# Designing a minibinder against an SLA1 homology domain-containing protein

The target is an SLA1 homology domain-containing protein from Verrucomicrobiales, and the sequence used may be just one domain of it. The site poses a mixed chemical problem: its strands offer backbone hydrogen bonds and patches of aromatic and aliphatic side chains, with arginines, lysines and acids scattered among them. A binder has to cover the greasy surface while accommodating the charges.

Target sequence: MGLPASAVEQRTFTSSDGSKTFEATLTGYNAKEGTVTVRKSRSKLLTFQLSRLSVKDIAYVKENANAVAASNAIRVDFDLWEEKPTTTRSDTERTKTTPAGYTVELRNWSKQNVKNVKVRYTIFHRKDAENGAGSIAQTKGTLSVATLYASSTDPQRTAPVNLVRYSRQKSGGG

Starting binder, 65 residues: MIYFYPLFYDDSRLILRAGDVRVEIEIPENGDPFSEEFLEKVKKELEELEKKGKDVTFIILEAII

Co-folded model of the target and the binder:
């Protein structure tokens, strides 16, 4: 199950009489009902008549309505991949390193091409320190697709990370 | 190996599931799930799962158009 894409950035919206402002992200426009939907925070969506916004903001909503509708049809899914591990060992220590990452599937369910899709990601992965101290490492990156074609899926691979496992071997010569 | 994949954001939580393990991490109302503060909270939760013997790897994604 993928996360929905965002077509536009958060911005300041102004009331029609100029007396009030608020920060939000445009998420929808219904031309038949004359309503606009914005997200003020993760859990707070507001839907109201477009006419309650300033003229400048009405123009912004109309100019971006198609991009927002297209972004609502974009889904992001991912699958883990791993490559063959390598092992470094001595009489007393063993380290197993497995290259891994994600295939990120960008699915466009709309009938419109979408340009300049960017994915920002963070991978949390186990990376043991030498001498056995485990930790969770963070590896960040971005993926870019110049055109995500209508009705298509574009698979992209993240840069690899190394999953690192350390163990202490018991000496056999005791 | 157990990997956590975030299956859903809901309006206020990042939900991590792998097999029979489920962890819910609260996202502040106006919080950015990519902020360093939130990512550190996620890291600490994953470290606690590792102490219980769970092997954790997962990805957090955001698509920007």
């Amino acid at each position: 199950m993928g996360l929905p894409a965002s077509a536009v950035e958060q911005r300041t919206f102004t009331s029609s009489d100029g007396s009030k402002t608020f920060e939000a992200t445009l998420t929808g426009y219904n031309a038949k009902e004359g309503t606009v939907t914005v997200r003020k925070s993760r859990s707070k969506l507001l839907t109201f008549q477009l006419s309650r916004l300033s003229v400048k903001d009405i123009a912004y909503v109309k100019e971006n309505a198609n991009a927002v509708a297209a972004s609502n049809a974009i889904r992001v899914d991912f699958d883990l991949w791993e490559e063959k591990p390598t092992t470094t060992r001595s009489d007393t220590e063993r380290t197993k390193t497995t290259p891994a990452g994600y295939t990120v599937e960008l699915r466009n369910w709309s009938k419109q091409n979408v340009k300049n899709v960017k994915v920002r990601y963070t991978i949390f992965h186990r990376k043991d320190a030498e001498n056995g101290a485990g930790s969770i490492a963070q590896t960040k990156g971005t993926l870019s697709v110049a055109t995500l074609y209508a009705s298509s899926t574009d698979p992209q691979r993240t840069a690899p990370v190394n999953l690192v496992r350390y163990s202490r071997q018991k000496s056999g010569g005791g | 190996m157990i990997y956590f994949y975030p299956l859903f954001y809901d309006d206020s939580r990042l939900i991590l599931r792998a097999g029979d393990v489920r962890v819910e991490i609260e996202i502040p109302e106006n919080g950015d799930p990519f902020s360093e503060e939130f990512l550190e909270k996620v890291k600490k939760e994953l470290e606690e799962l590792e102490k219980k013997g769970k092997d954790v790897t997962f990805i957090i994604l955001e698509a920007i158009i």

The binder's third strand initially pairs with the target's backbone from Lys118 to Phe124, while its first helix lies over the target's Phe124 and Ile136. All structures and effects on binding come from a prediction model, so they are presumably reasonable guesses, but none is measured. Each design adds mutations to the baseline, meaning the best design so far.

## Aspartate in place of Asn30

With aspartate at this loop position, the design scores level with the baseline and is set aside. The asparagine only grazes the target's Lys40 and Ser41, and the aspartate only grazes its Arg42. The new charge finds no steady partner.

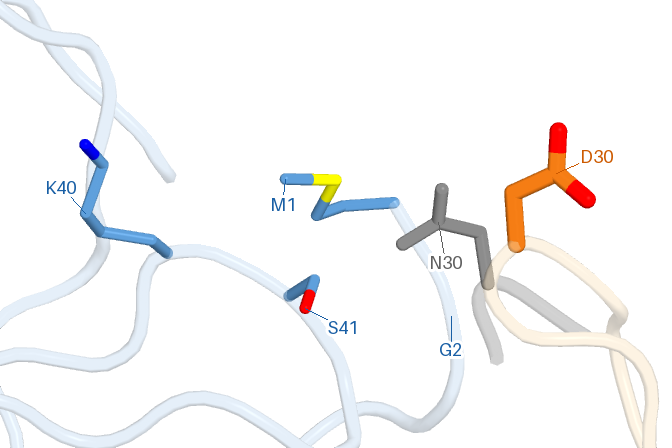
Aspartate in place of binder Asn30 near target Lys40 and Ser41, with the old side chain gray, the new one orange and target residues blue. In every panel, a dashed line is a polar contact in that particular model; the text follows the consensus of the predictions, so the two can differ.

## Phenylalanine in place of Leu39

This mutation in the first helix leaves computed binding about the same, and leucine stays. The ring keeps leucine's contacts with the target's Thr122 and Phe124 and also reaches its Gln138. Meanwhile, the binder's Asp32 and Phe34 lose hold of target Arg120, which may offset any gain.

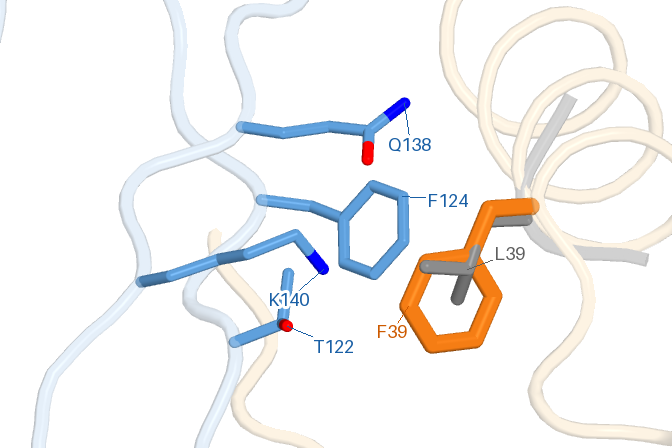
Phenylalanine in place of binder Leu39, with target Thr122, Phe124, Gln138 and Lys140.

## Lysine in place of Glu62

Computed binding goes up with this charge reversal in the third strand, and the design becomes the baseline. Both residues pair through their backbone with the target's Arg120, but the salt bridges that binder Glu62 and Asp32 made to that arginine disappear. The binder's Thr57 gains contact with target Leu80. These contacts do not readily explain the improvement, though they suggest the bridges are dispensable.

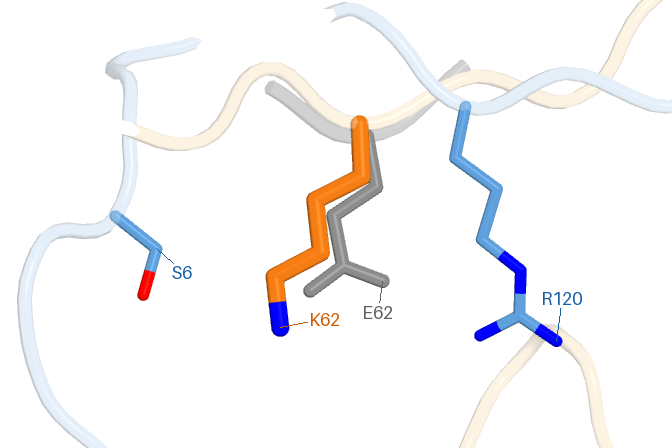
Lysine in place of binder Glu62, with target Ser6 and Arg120.

## Asparagine in place of Leu61

The design with asparagine in this third-strand position scores below the baseline and is dropped. Leucine nestles among the target's Val76, Phe78, Val104 and Tyr121, whereas asparagine reaches only the tyrosine. A polar amide probably suits this greasy pocket poorly, leaving it underfilled.

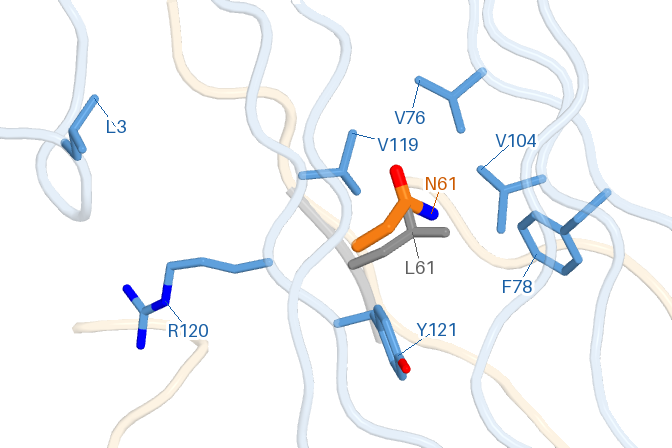
Asparagine in place of binder Leu61, with target Val76, Phe78, Val104 and Tyr121.

## Arginine in place of Lys43 and valine in place of Glu50

Together, these first-helix mutations score above the baseline, and both are carried forward. Arginine keeps lysine's packing on the target's Phe124 and Ile136, adds its Gln138, and hydrogen-bonds to the Ile136 backbone. The binder's Glu47 also gains hydrogen bonds to target Ser135 and Ile136.

Glu50 had a salt bridge with the target's Arg126 but sat close to the like charge of its Asp128. Valine gives up the bridge and rests against target Arg126, Gly134 and Ile136. Relieved repulsion and better packing may both help, but neither mutation can be credited alone.

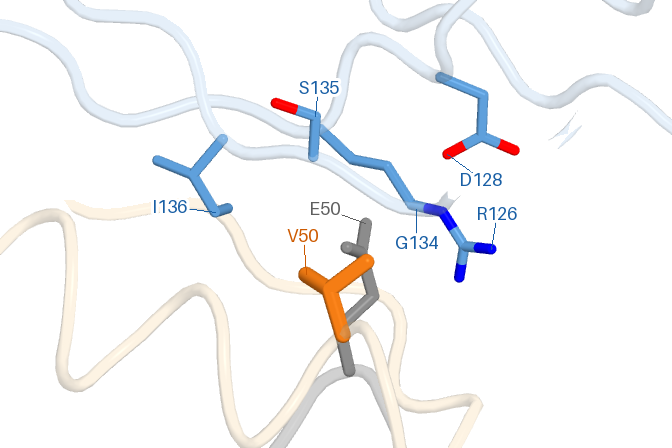
Valine in place of binder Glu50, with target Arg126, Asp128, Gly134 and Ile136.

## Glutamate in place of Leu39

Glutamate at this helix position sends computed binding down, so leucine remains. The acid still touches the target's Phe124, and it adds a hydrogen bond to Thr122 and a salt bridge to Lys140 there. However, the binder's Glu36 loses its own bridge to that lysine. The likely result is a mere exchange of partners, plus the cost of putting charge against an aromatic ring.

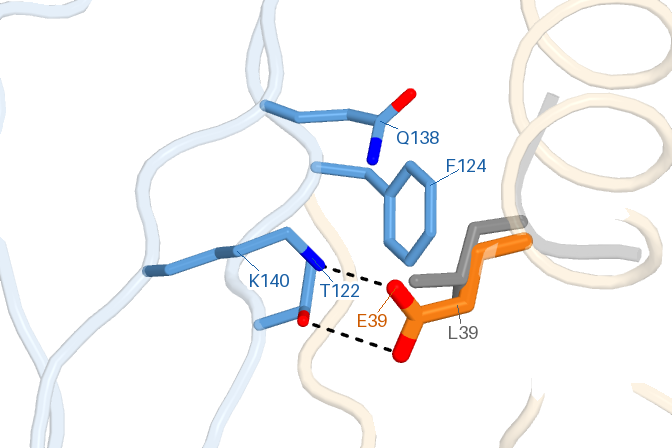
Glutamate in place of binder Leu39, with target Thr122, Phe124 and Lys140.

## Arginine in place of Tyr5 and isoleucine in place of Phe58

This pair scores about even with the baseline and is not kept. In a binder loop, arginine forms a salt bridge with the target's Asp79, where tyrosine had no steady contact. In the third strand, isoleucine preserves phenylalanine's backbone bonds to target Tyr102 and Phe124 and its packing on the latter. The added bridge brings no net benefit in this combination.

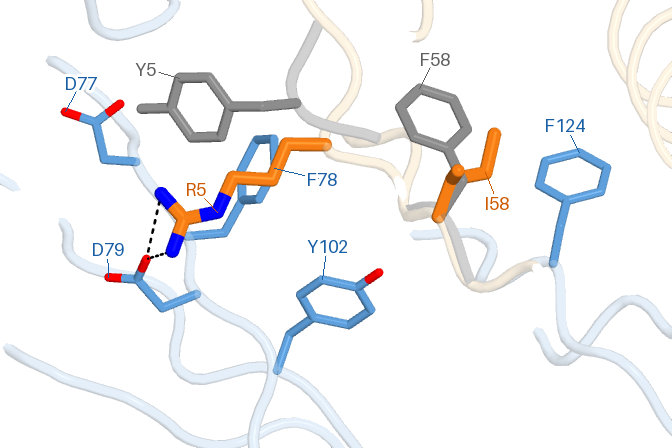
Arginine in place of binder Tyr5 and isoleucine in place of Phe58, with target Asp79, Tyr102 and Phe124.

## Leucine in place of Val56

Lengthening this third-strand side chain makes computed binding go down, and valine is retained. Valine packs against the target's Ile136 and pairs with its Arg126 backbone, while leucine only brushes that region. Valine's compact, β-branched shape favors strand geometry and may hold this segment in position better.

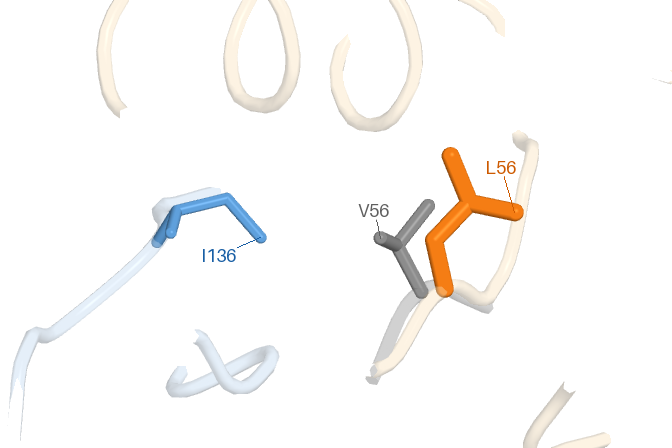
Leucine in place of binder Val56, with target Ile136.

## Aspartate in place of Ile27 and glycine in place of Ala63

The double mutant scores far below the baseline and is discarded. Isoleucine, in a loop, leaned on the target's Arg42, but aspartate makes no lasting contact despite its complementary charge. Alanine, in the third strand, touched target Ala5 and paired with Ser6; glycine pairs with target Arg120 instead, and the pose shifts. Lost packing and a more flexible strand are both plausible causes.

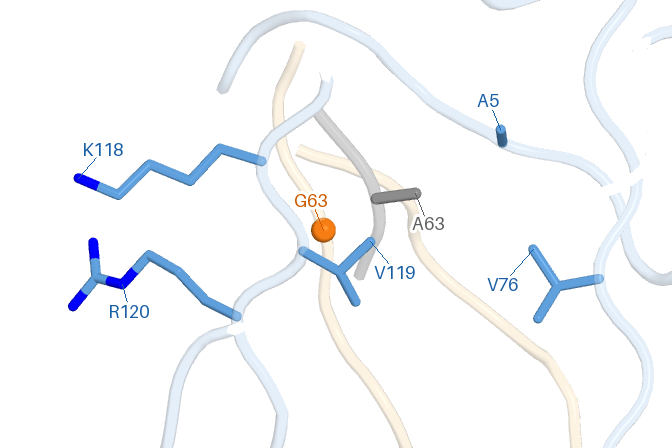
Glycine in place of binder Ala63, with target Ala5, Lys118 and Arg120.

## Methionine in place of Ile59

Computed binding holds steady with methionine in the third strand, so the baseline stands. Both side chains contact the target's Phe78, Tyr102, Tyr121 and Ile123. This largely aromatic patch appears to accept hydrophobic residues of different shapes.

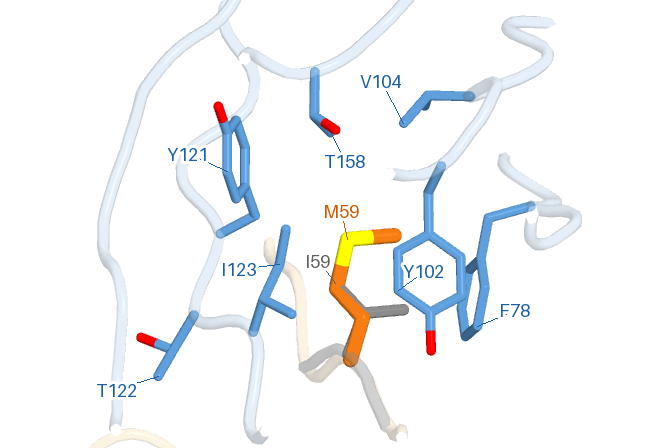
Methionine in place of binder Ile59, with target Phe78, Tyr102, Tyr121 and Ile123.

## Alanine in place of Ile60

Trimming this third-strand residue to alanine scores below the baseline, and isoleucine stays. Isoleucine covers the target's Phe124 and pairs with its Thr122 backbone; alanine keeps neither interaction. The binder's Leu61 and Ala63 also lose contacts, suggesting that the larger side chain helps seat the neighboring stretch of strand.

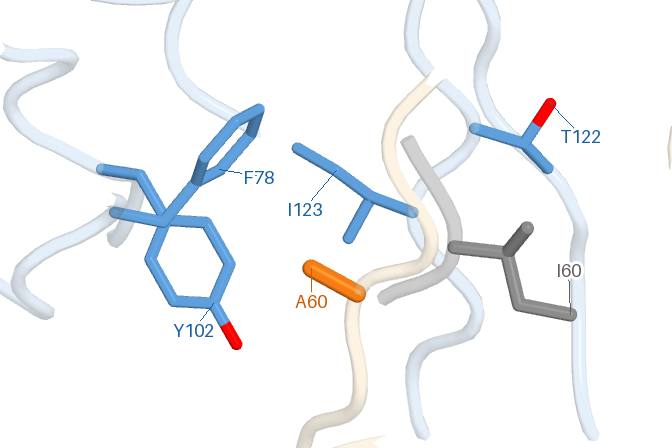
Alanine in place of binder Ile60, with target Tyr102, Thr122 and Ile123 and the old binder laid onto the new pose.

## Histidine in place of Asp11

This loop mutation scores on a par with the baseline and is left out. Aspartate makes only glancing contact with the target's Arg42 and Ser43, whereas histidine packs against both and hydrogen-bonds with the arginine. Contacts with this target loop may be too peripheral to add much.

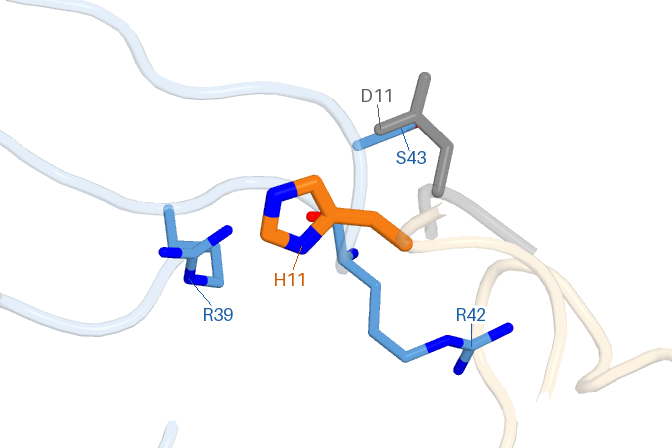
Histidine in place of binder Asp11, with target Arg39, Arg42 and Ser43.

## Leucine in place of Phe58

With leucine at this third-strand position, computed binding goes up, giving a new baseline. Like phenylalanine, it makes backbone hydrogen bonds to the target's Tyr102 and Phe124 and packs on the Phe124 ring. The unchanged contacts do not explain the gain. Leucine may simply fit more comfortably, an advantage not seen when isoleucine was tried alongside Arg5.

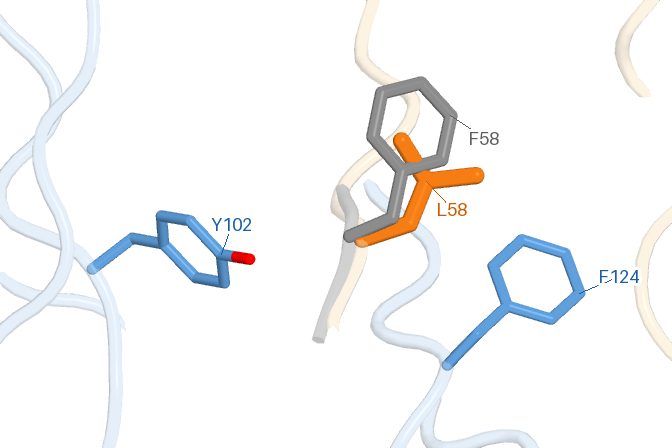
Leucine in place of binder Phe58, with target Tyr102 and Phe124.

## Tyrosine in place of Phe4 and leucine in place of Phe34

These loop mutations leave computed binding essentially unchanged, and neither is adopted. Phe4 skims the target's Phe78, while tyrosine has no stable contact. Leucine keeps Phe34's contact with target Arg120 and adds Tyr121. Elsewhere, the binder's Lys54 and Val56 gain backbone bonds as its Arg43 and Glu47 lose hydrogen bonds, so the changes may cancel.

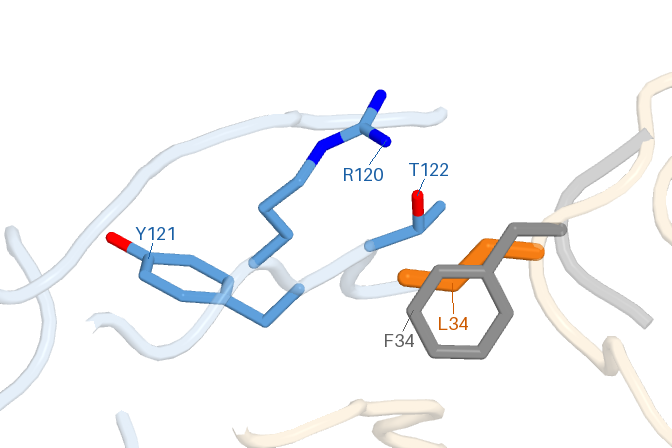
Leucine in place of binder Phe34, with target Arg120, Tyr121 and Thr122.

## Alanine in place of Val50 and valine in place of Lys62

This design scores below the baseline, which is retained. On the helix, alanine touches only the target's Gly134, giving up valine's reach to Arg126 and Ile136. In the strand, the new valine packs on target Phe78 and Val119 but loses lysine's backbone pairing with Arg120. The pose shifts, and the strand seems to slip out of register. Either mutation could be responsible.

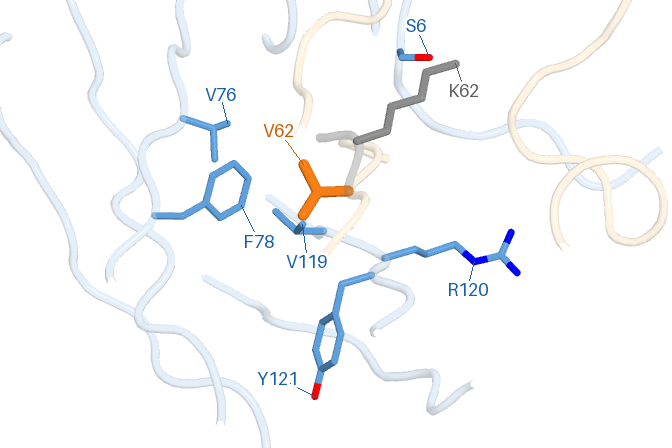
Valine in place of binder Lys62, with target Phe78, Val119 and Arg120.

## Leucine in place of Glu47

Computed binding barely moves with leucine at this helix position, and glutamate stays. Glutamate hydrogen-bonds to the target's Ser135 and the backbone of its Ile136, while leucine merely rests on the serine. Those bonds seem to contribute little, perhaps because water competes for them.

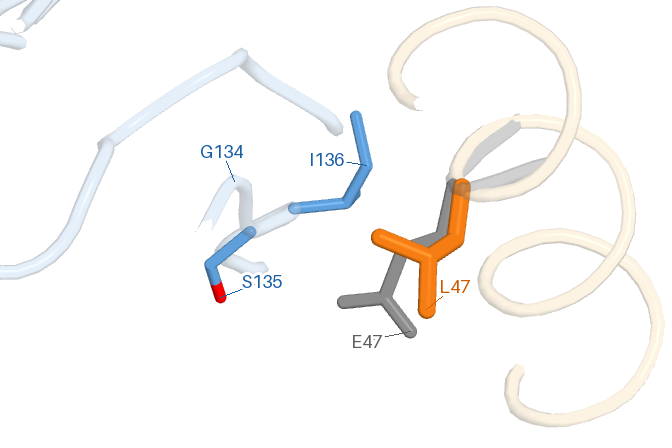
Leucine in place of binder Glu47, with target Gly134, Ser135 and Ile136.

## Glutamate in place of Ile59

Computed binding goes down sharply with this third-strand mutation, which is rejected. Isoleucine's packing on the target's Phe78, Tyr102, Tyr121 and Ile123 is lost. The pose shifts, and glutamate pairs with the target's Phe124 backbone instead. Since methionine is tolerated here, the likely problem is the cost of burying a charge in a hydrophobic patch.

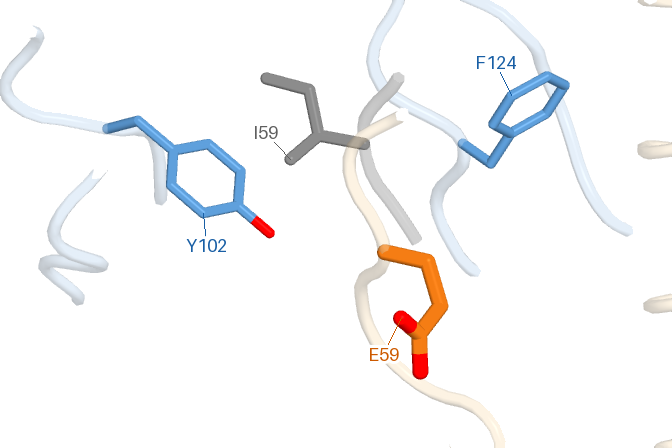
Glutamate in place of binder Ile59, with target Tyr102 and Phe124 and the old binder laid onto the new pose.

## Isoleucine in place of Leu58 and alanine in place of Lys62

The design with both third-strand mutations scores about the same as the baseline and is not carried forward. The pose shifts: isoleucine keeps the backbone bond to target Tyr102 but leaves Phe124 to pack on the target's Leu80, Tyr102, Ile123 and Leu163. Alanine trades pairing with target Arg120 for contact with Phe78 and Tyr121. New hydrophobic packing may compensate, so a shifted pose need not be a penalty.

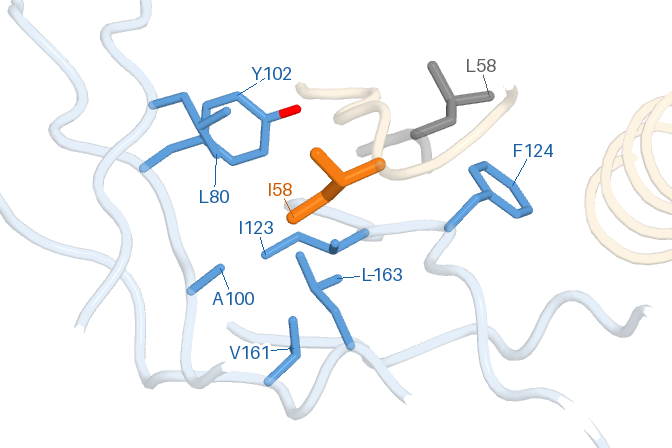
Isoleucine in place of binder Leu58, with target Leu80, Tyr102, Ile123 and Leu163 and the old binder laid onto the new pose.

## Methionine in place of Arg43 and valine in place of Thr57

With this pair, computed binding goes down and the baseline is unchanged. On the helix, methionine keeps arginine's packing on the target's Phe124, Ile136 and Gln138 but loses the hydrogen bond to Ile136. In the strand, valine extends threonine's contact with target Tyr102 to Leu80 and Leu163. The binder's Glu36 and Glu47 lose polar contacts too. These combined losses may outweigh the added packing, though the mutations are not tested separately.

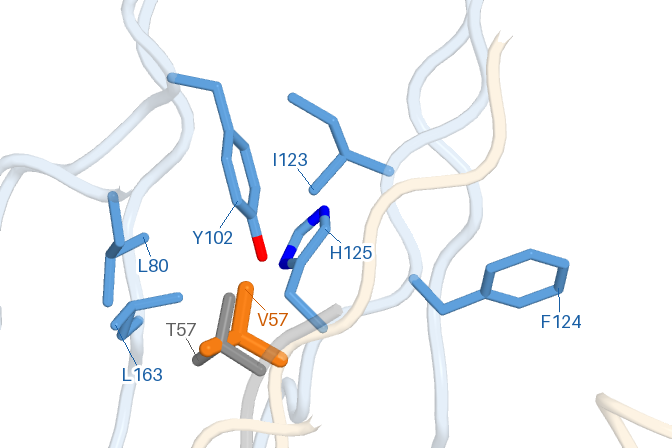
Valine in place of binder Thr57, with target Leu80, Tyr102 and Leu163.

## What this target wants from a binder

The best design carries arginine in place of Lys43, valine in place of Glu50, leucine in place of Phe58 and lysine in place of Glu62. It scores far above the starting binder, and its predicted interface is confident.

Final sequence: MIYFYPLFYDDSRLILRAGDVRVEIEIPENGDPFSEEFLEKVRKELEELVKKGKDVTLIILKAII

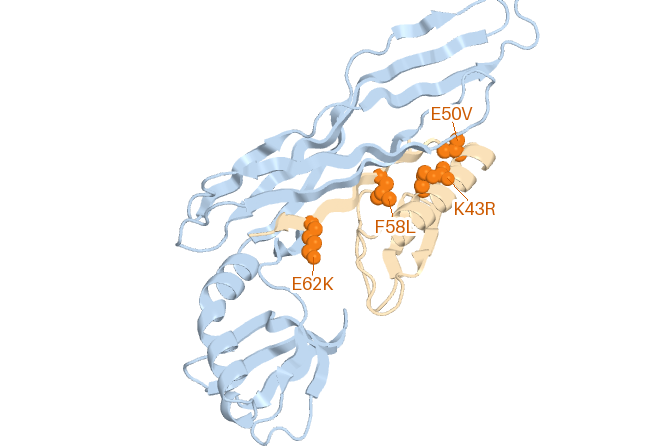
The final complex, with the target pale blue, the binder pale orange and side chains that differ from the start shown as orange spheres.

The predictions favor a binder strand that pairs with the target's backbone from Lys118 to Phe124 and carries hydrophobic side chains on both faces. On one face, binder position 59 suits isoleucine or methionine and position 61 suits leucine, covering the patch around target Phe78 and Tyr121. On the other, leucine at 58 and isoleucine at 60 cover target Phe124. Valine is preferred to leucine at binder position 56, and lysine to glutamate at 62.

On the binder's helix, the predictions favor a nonpolar residue at 39 and the combination of Arg43 and Val50 around target Ile136. They argue against acids at binder positions 39 and 59, a polar amide at 61, a small residue at 60, and the pairing of Asp27 with Gly63. Extra polar contacts from the loops bring no clear gain, so preserving the strand's hydrophobic packing looks more valuable than adding salt bridges.